Client: The target is a PIN family toxin from a Comamonadaceae toxin-antitoxin system: MRCAIDSNLLISSTFKLHSPPALVVAAWRMRRIDWVSCSDQIDEVSMALLRPKVLARSVGGAPLARQLLQEMQRDCRIHTLTRPLPAICRDPRDDFLFALYDQGHTDWIISGDNDVLALKSNYPILTARELIDRL

The starting minibinder is: QLTARERERLETVKTSIEYILEEKARREGALSEREVEEAKRIIEEIVERGDRDALWRFLLKIVLQ

Here is the predicted structure of the unmutated complex.
Amino acid sequence: MRCAIDSNLLISSTFKLHSPPALVVAAWRMRRIDWVSCSDQIDEVSMALLRPKVLARSVGGAPLARQLLQEMQRDCRIHTLTRPLPAICRDPRDDFLFALYDQGHTDWIISGDNDVLALKSNYPILTARELIDRL
Amino acid sequence: QLTARERERLETVKTSIEYILEEKARREGALSEREVEEAKRIIEEIVERGDRDALWRFLLKIVLQ
């Protein structure tokens, strides 16, 4: 399963290891899903994971967050998206999720964001829990 | 056989499971120290043999139960 994954889900995965977001990252580590990304997302998540407020919430502190950073840069499938990106979301930082799907790089969009979930009738969107239930 | 990178990823999942087990023992009182040590031995064997399916099932059990 080729998945575009919401940036906030990836960040949240570090806050509580017995959670659906943490299971999504574990599924990726164990090759049960393929995480498909783009340079903008990698940059966004890399900066966010190193913010003091995020590190203070991270289980295991900085070491586990930095491990996720290294894995992202080495192991996810990164595409260069054709511009302009579609203006679909209220938060334009999430438009890449739909661009990855529209450009044929993903099978699913994984998000818990209500603005993304509102588009389930038009896009193959799953919550973290819904994805885990399919694995 | 798993590559070195694939083994590194399984070791990261094992570390995550160890954090979960220790939190369950400390905060929830759901596991004794003996049960935590036995669980750690079990996941170490799973990771040593590279059994991703068994590790996934173990993780699901401790997270979703």

How does it sit on the target?

Consultant: All structures and outcomes here are computed, with no experimental confirmation. The binder uses its first and third helices. The first meets a charged patch, including target Arg29, Arg31, Arg74 and Asp75, and runs on to the loop at Leu17 and His18. The third covers a largely nonpolar surface around target Leu23, Ala26 and Met30.

Client: What about R9F with L64F? Binder Arg9 pairs with target Asp75 and hydrogen-bonds to the Arg29 backbone, close to positive Arg31. Binder Leu64 rests on target Leu23.

Consultant: This design is predicted to bind worse. Phe9 lies against target Trp28, Arg29, Glu71 and Asp75, while Phe64 adds target Arg129 and Ile132. A nonpolar ring may suit those acids poorly, but neither swap is isolated.

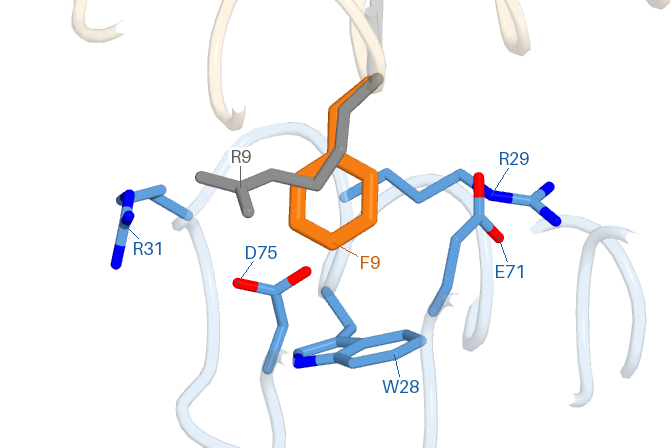
R9F beside target Trp28, Arg29 and Asp75, with the old side chain gray, the new one orange and target residues blue. Here and below, any dashes link polar atoms that lie close in one sampled model; some don't hold up in repeat predictions, and the text doesn't count them.

Client: And Y19I? Binder Tyr19, in the first helix, touches target Leu17, Val59, Gly60 and Leu64.

Consultant: Predicted affinity is about level, so tyrosine stays. Isoleucine keeps only target Leu17, suggesting that the ring's longer reach adds little.

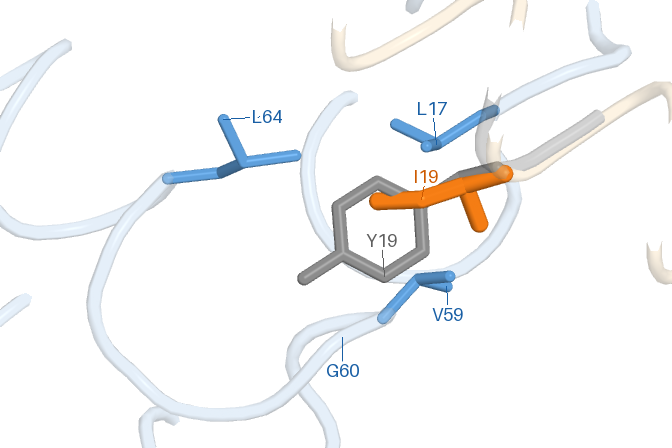
Y19I with target Leu17, Val59, Gly60 and Leu64.

Client: In the third helix, binder Arg52 leans on target Met30, near Arg31. What does R52Q do?

Consultant: It makes no real difference by the score and is not kept. Glutamine only grazes Met30, so relief from charge repulsion may offset the lost packing.

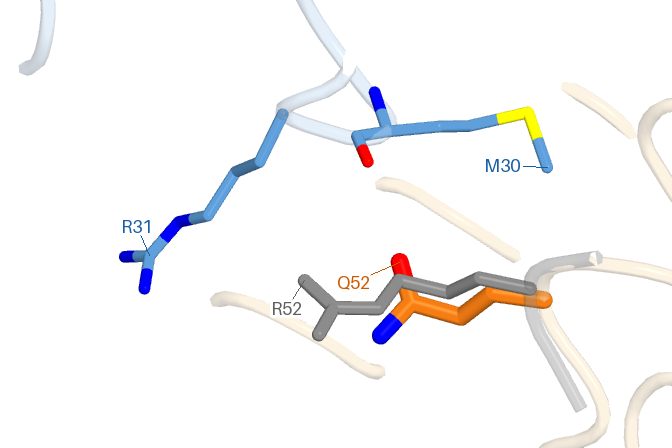
R52Q beside target Met30 and Arg31.

Client: How about E6D with W56D? Binder Glu6 forms a salt bridge with target Arg31, and binder Trp56 spans target Leu23, Ala26, Ala27, Met30, Arg32, Ile132 and Leu135.

Consultant: Predicted affinity falls sharply, and the binder can no longer be placed reliably. Putting a small charged group where a broad ring covers nonpolar surface is the likely cause, though this pair alone cannot establish that.

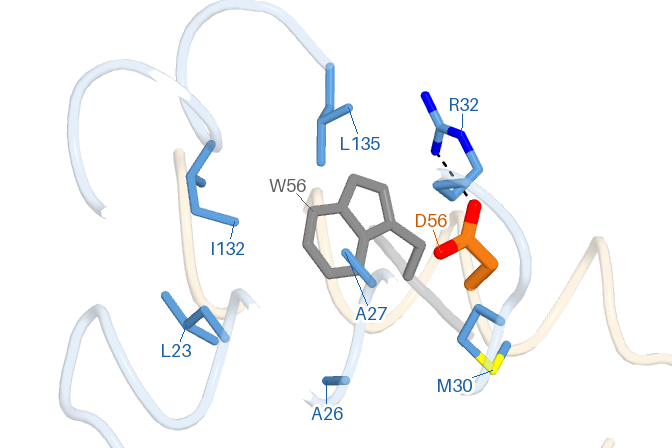
W56D among target residues including Leu23, Ala26, Met30 and Ile132.

Client: Binder Leu60 sits against target Leu23. What happens with L60H?

Consultant: The swap is expected to hurt. Histidine just brushes target Leu23 and Ile132, and its polar ring is probably a poor match for those greasy neighbours.

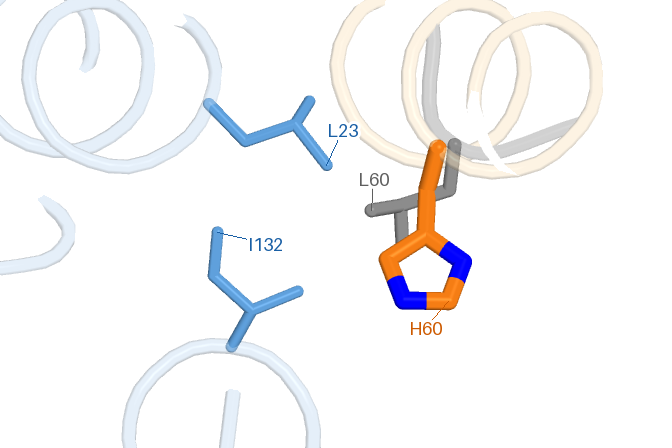
L60H near target Leu23 and Ile132.

Client: Suppose R52E comes with L59A, changing the binder arginine on target Met30 and a binder leucine on target Leu23?

Consultant: That design is far inferior by the score. Glu52 hardly reaches target Met30 or Arg32, and Ala59 almost loses Leu23. Lost hydrophobic packing may be responsible, although the charge reversal could also contribute.

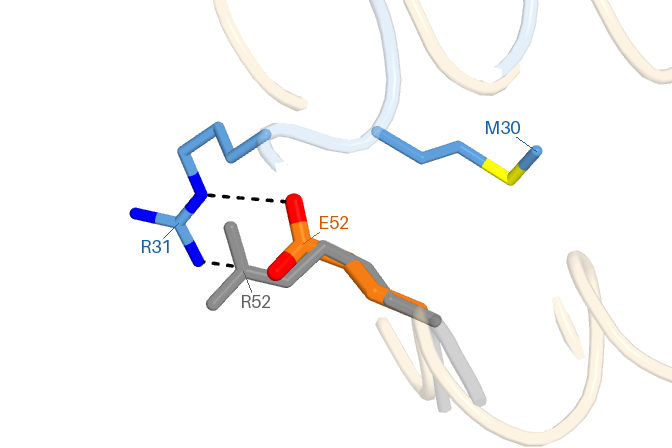
R52E beside target Met30 and Arg31.

Client: What if R9N alone replaces the binder arginine that bonds to target Asp75 and the Arg29 backbone?

Consultant: Predicted binding is much the same, leaving the start as the best design so far. Asparagine still rests on Arg29 but makes neither bond. Perhaps repulsion from target Arg31 cancels much of what arginine gains from them.

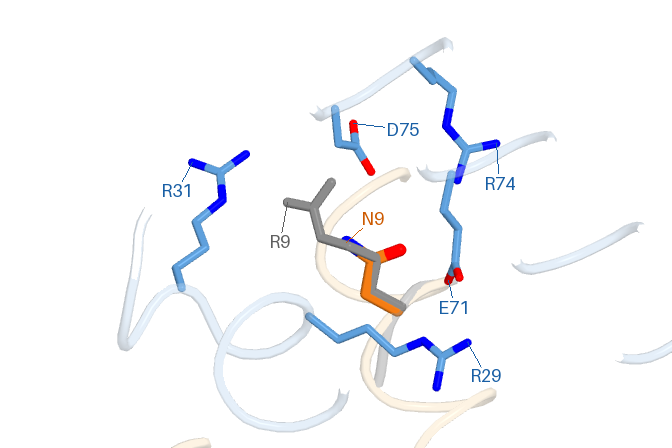
R9N with target Arg29, Arg31 and Asp75.

Client: And E28L? Binder Glu28, in the first helix, has no consistent contact with the target.

Consultant: Predicted affinity holds steady, and the swap is dropped. Leucine finds no lasting partner either, as expected outside the interface.

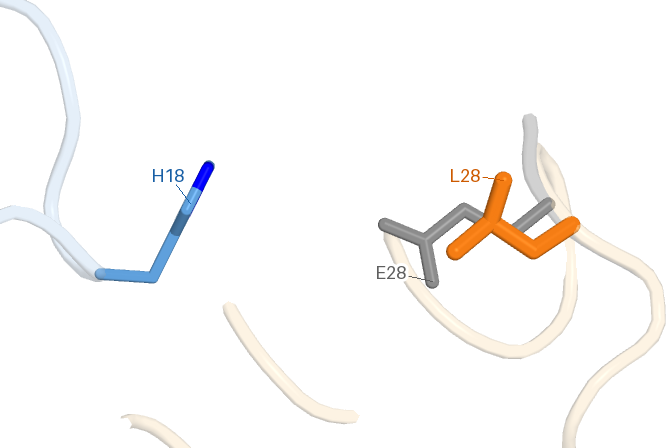
E28L shown with target His18.

Client: What does E6D do by itself, shortening the binder acid that pairs with target Arg31?

Consultant: Predicted affinity rises, making this the best design so far. Asp6 keeps the salt bridge and packing with Arg31, and binder Arg9 now packs against target Asp75. The shorter acid may hold the pair with less loss of flexibility. This also points to W56D as the damaging half of the earlier combination.

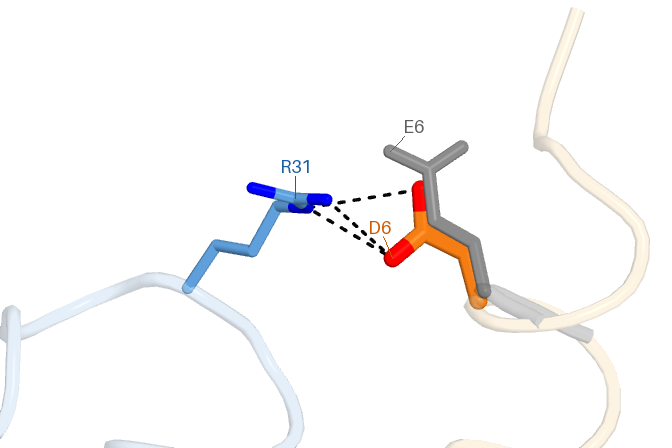
E6D beside target Arg31.

Client: With Asp6 carried forward, how do D6W and E8W fare? Binder Asp6 pairs with target Arg31, while binder Glu8 now only skims target Gln67 and Arg74.

Consultant: The design is predicted to bind far worse. Trp6 lies on target Met30 and Arg31, and Trp8 on target Gln67 and Glu71, but the Arg31 salt bridge is gone and binder Arg52 leaves Met30. Bulky rings seem a poor exchange for acids near these arginines, though their separate costs are unknown.

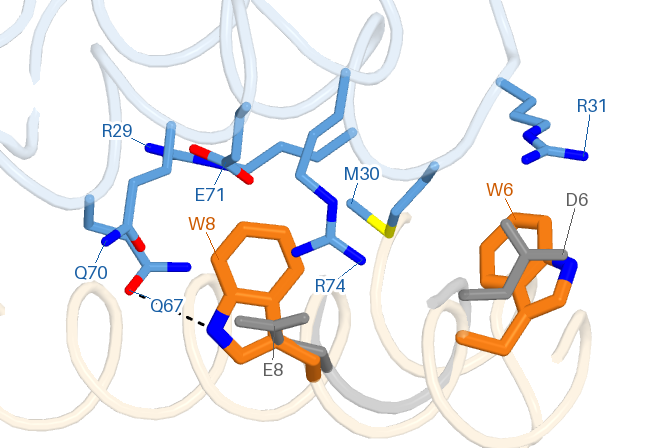
E8W and D6W with target Met30, Arg31, Gln67, Glu71 and Arg74.

Client: What about Y19I in the Asp6 design, where binder Tyr19 touches target Leu17, Val59 and Leu64?

Consultant: Again the prediction hardly moves, and tyrosine is retained. Isoleucine holds only Leu17, which appears to be enough in both backgrounds.

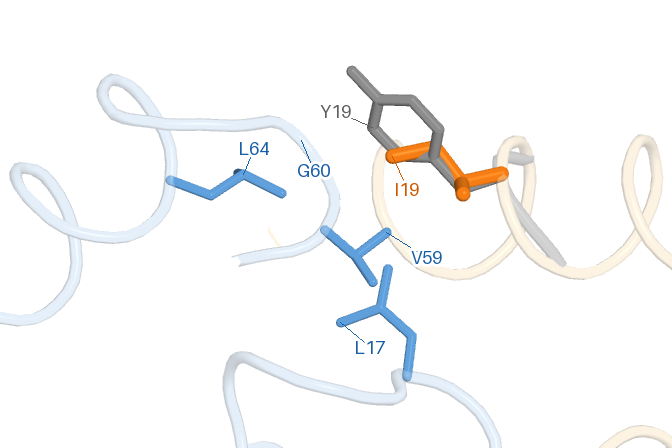
Y19I near target Leu17, Val59, Gly60 and Leu64.

Client: And R52L, at the binder arginine lying on target Met30 beside Arg31?

Consultant: It is inferior by the score. Leucine keeps Met30 and removes the charge repulsion, so the contacts do not explain the loss. Since glutamine is tolerated in the starting design, this position may prefer a polar tip.

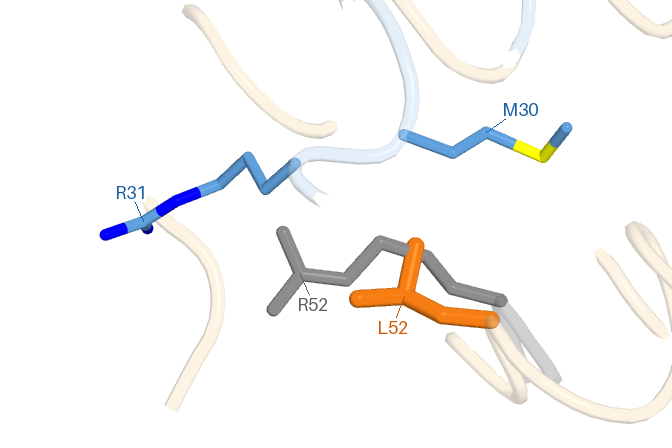
R52L beside target Met30 and Arg31.

Client: What comes of E23R with L60H? Binder Glu23 lightly touches target His18, and binder Leu60 meets target Leu23.

Consultant: Predicted affinity falls. Arg23 lies against His18 and hydrogen-bonds to it, while His60 loses Leu23 and merely grazes target Ile132. L60H is unfavorable alone, so it may account for this result, leaving the value of Arg23 unclear.

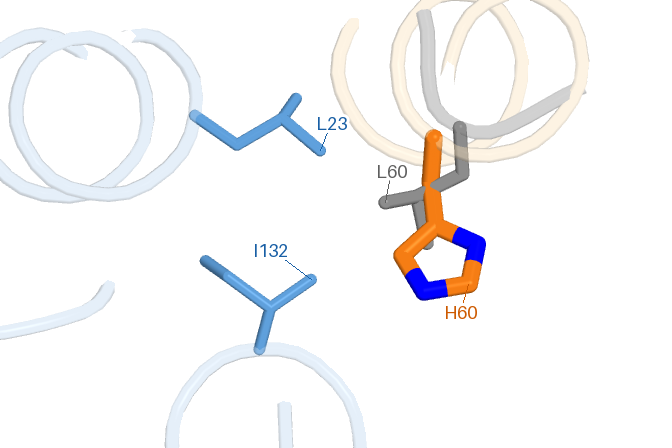
L60H with target Leu23 and Ile132.

Client: How about E23P with L59F, changing that same glutamate near target His18 and the binder's Leu59 on target Leu23?

Consultant: Together they are expected to hurt. Pro23 has no stable target contact, while Phe59 keeps Leu23 and adds target Ala26. Proline may disturb the first helix, or the ring may crowd the interface; the pair cannot distinguish these.

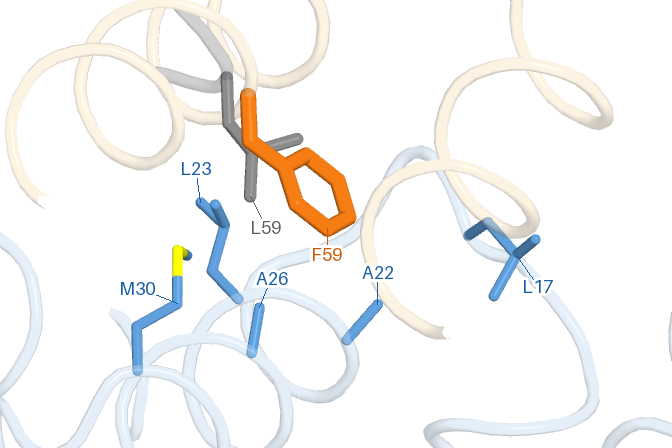
L59F among target residues including Ala22, Leu23 and Ala26.

Client: Returning to binder Leu60 on target Leu23, what does L60V do?

Consultant: It is about even by the score, so leucine remains. Like histidine, valine makes only glancing contact with target Leu23 and Ile132. That suggests histidine's penalty comes from its polarity or shape more than from lost contact.

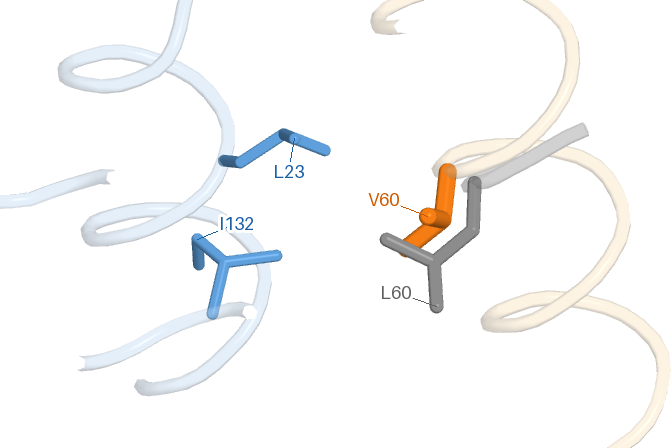
L60V near target Leu23 and Ile132.

Client: And W56M, where the binder's tryptophan stretches from target Leu23 and Met30 across to Ile132 and Leu135?

Consultant: This design is predicted to bind worse. Methionine retains target Ala26, Ala27 and Met30 but loses Leu23, Arg32, Ile132 and Leu135. Being hydrophobic seems insufficient here without the breadth of the ring.

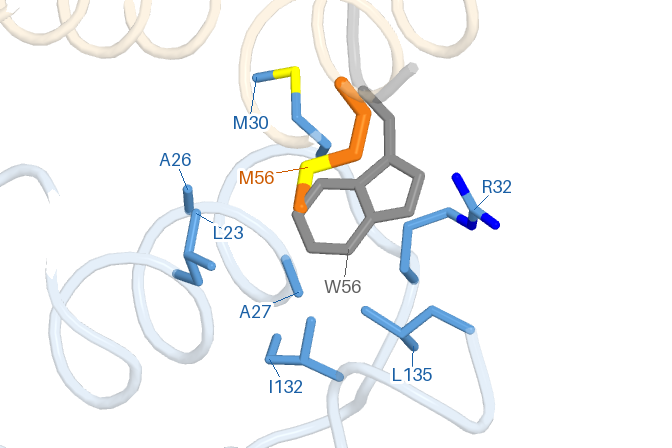
W56M with target Ala26, Ala27, Met30, Ile132 and Leu135.

Client: Binder Thr12, in the first helix, rests against target Arg29 and Gln67. What about T12S?

Consultant: Predicted affinity is essentially unchanged, and threonine stays. Serine keeps Arg29 and hydrogen-bonds to target Gln67 and Glu71. Those bonds may gain little over bonds to water.

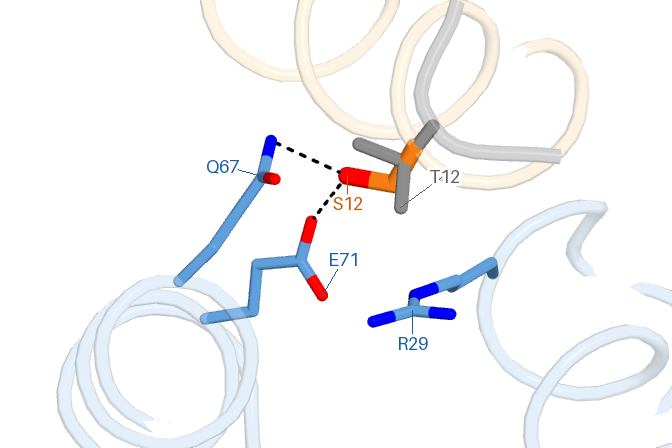
T12S beside target Arg29, Gln67 and Glu71.

Client: What happens with S16Q and V63A? Binder Ser16 scarcely reaches target Leu17, and binder Val63 touches target His18 and Leu23.

Consultant: The pair is expected to help, and both swaps are kept. Gln16 lies against Leu17 and hydrogen-bonds to its backbone, while Ala63 keeps both of valine's partners. Elsewhere, binder Leu55 and Trp56 lose target Met30, and Trp56 also loses Leu23. Glutamine may anchor the loop and alanine may ease the fit, but neither can be credited alone.

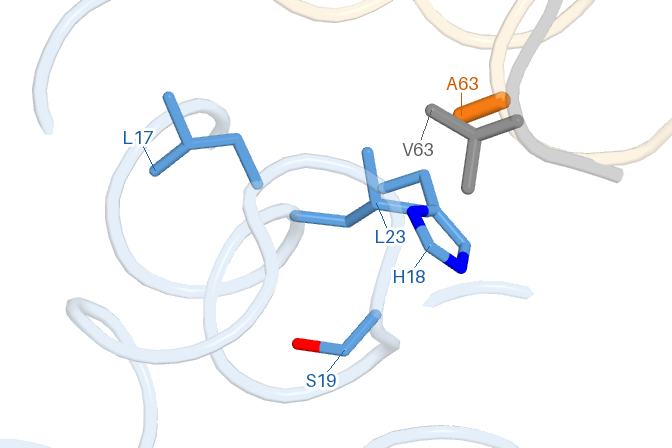
V63A with target Leu17, His18, Ser19 and Leu23.

Client: Which design is best overall?

Consultant: The one carrying E6D, S16Q and V63A, which has a confidently modelled interface and is predicted to bind far better than the start. Its sequence is: QLTARDRERLETVKTQIEYILEEKARREGALSEREVEEAKRIIEEIVERGDRDALWRFLLKIALQ

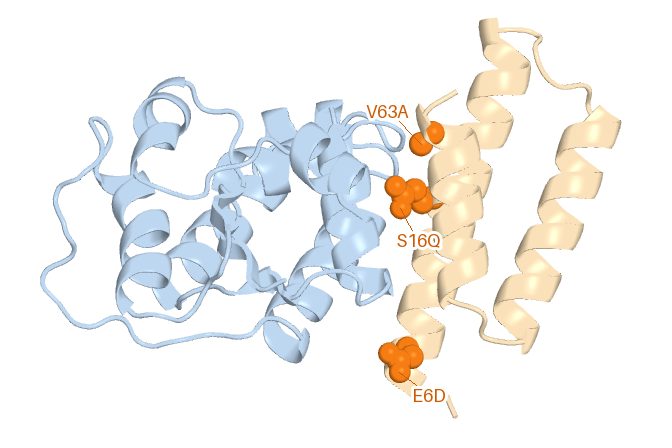
The whole final complex, with the target pale blue, the binder pale orange and the side chains changed by E6D, S16Q and V63A as orange spheres.

Client: So what does this target want from a binder?

Consultant: The predictions favor a hydrophobic third helix built around Trp56, whose broad ring reaches target Ala26, Ala27, Ile132 and Leu135. Around target Leu23, they favor leucine or valine at binder position 60. Leucines at 59 and 64 look worth keeping, although that evidence comes only from paired swaps.

On the first helix, they favor a short acid at position 6 facing target Arg31, and glutamine at 16 reaching the target Leu17 backbone, in combination with alanine at 63 on the third helix. Binder positions 9, 12, 19 and 28 tolerate the single swaps tried.

They disfavor shrinking Trp56, histidine at 60 and leucine at 52, as well as the combinations with tryptophans at 6 and 8, proline at 23 or glutamate at 52. Extra contacts alone are a poor guide, since several designs gain them with no rise in predicted affinity.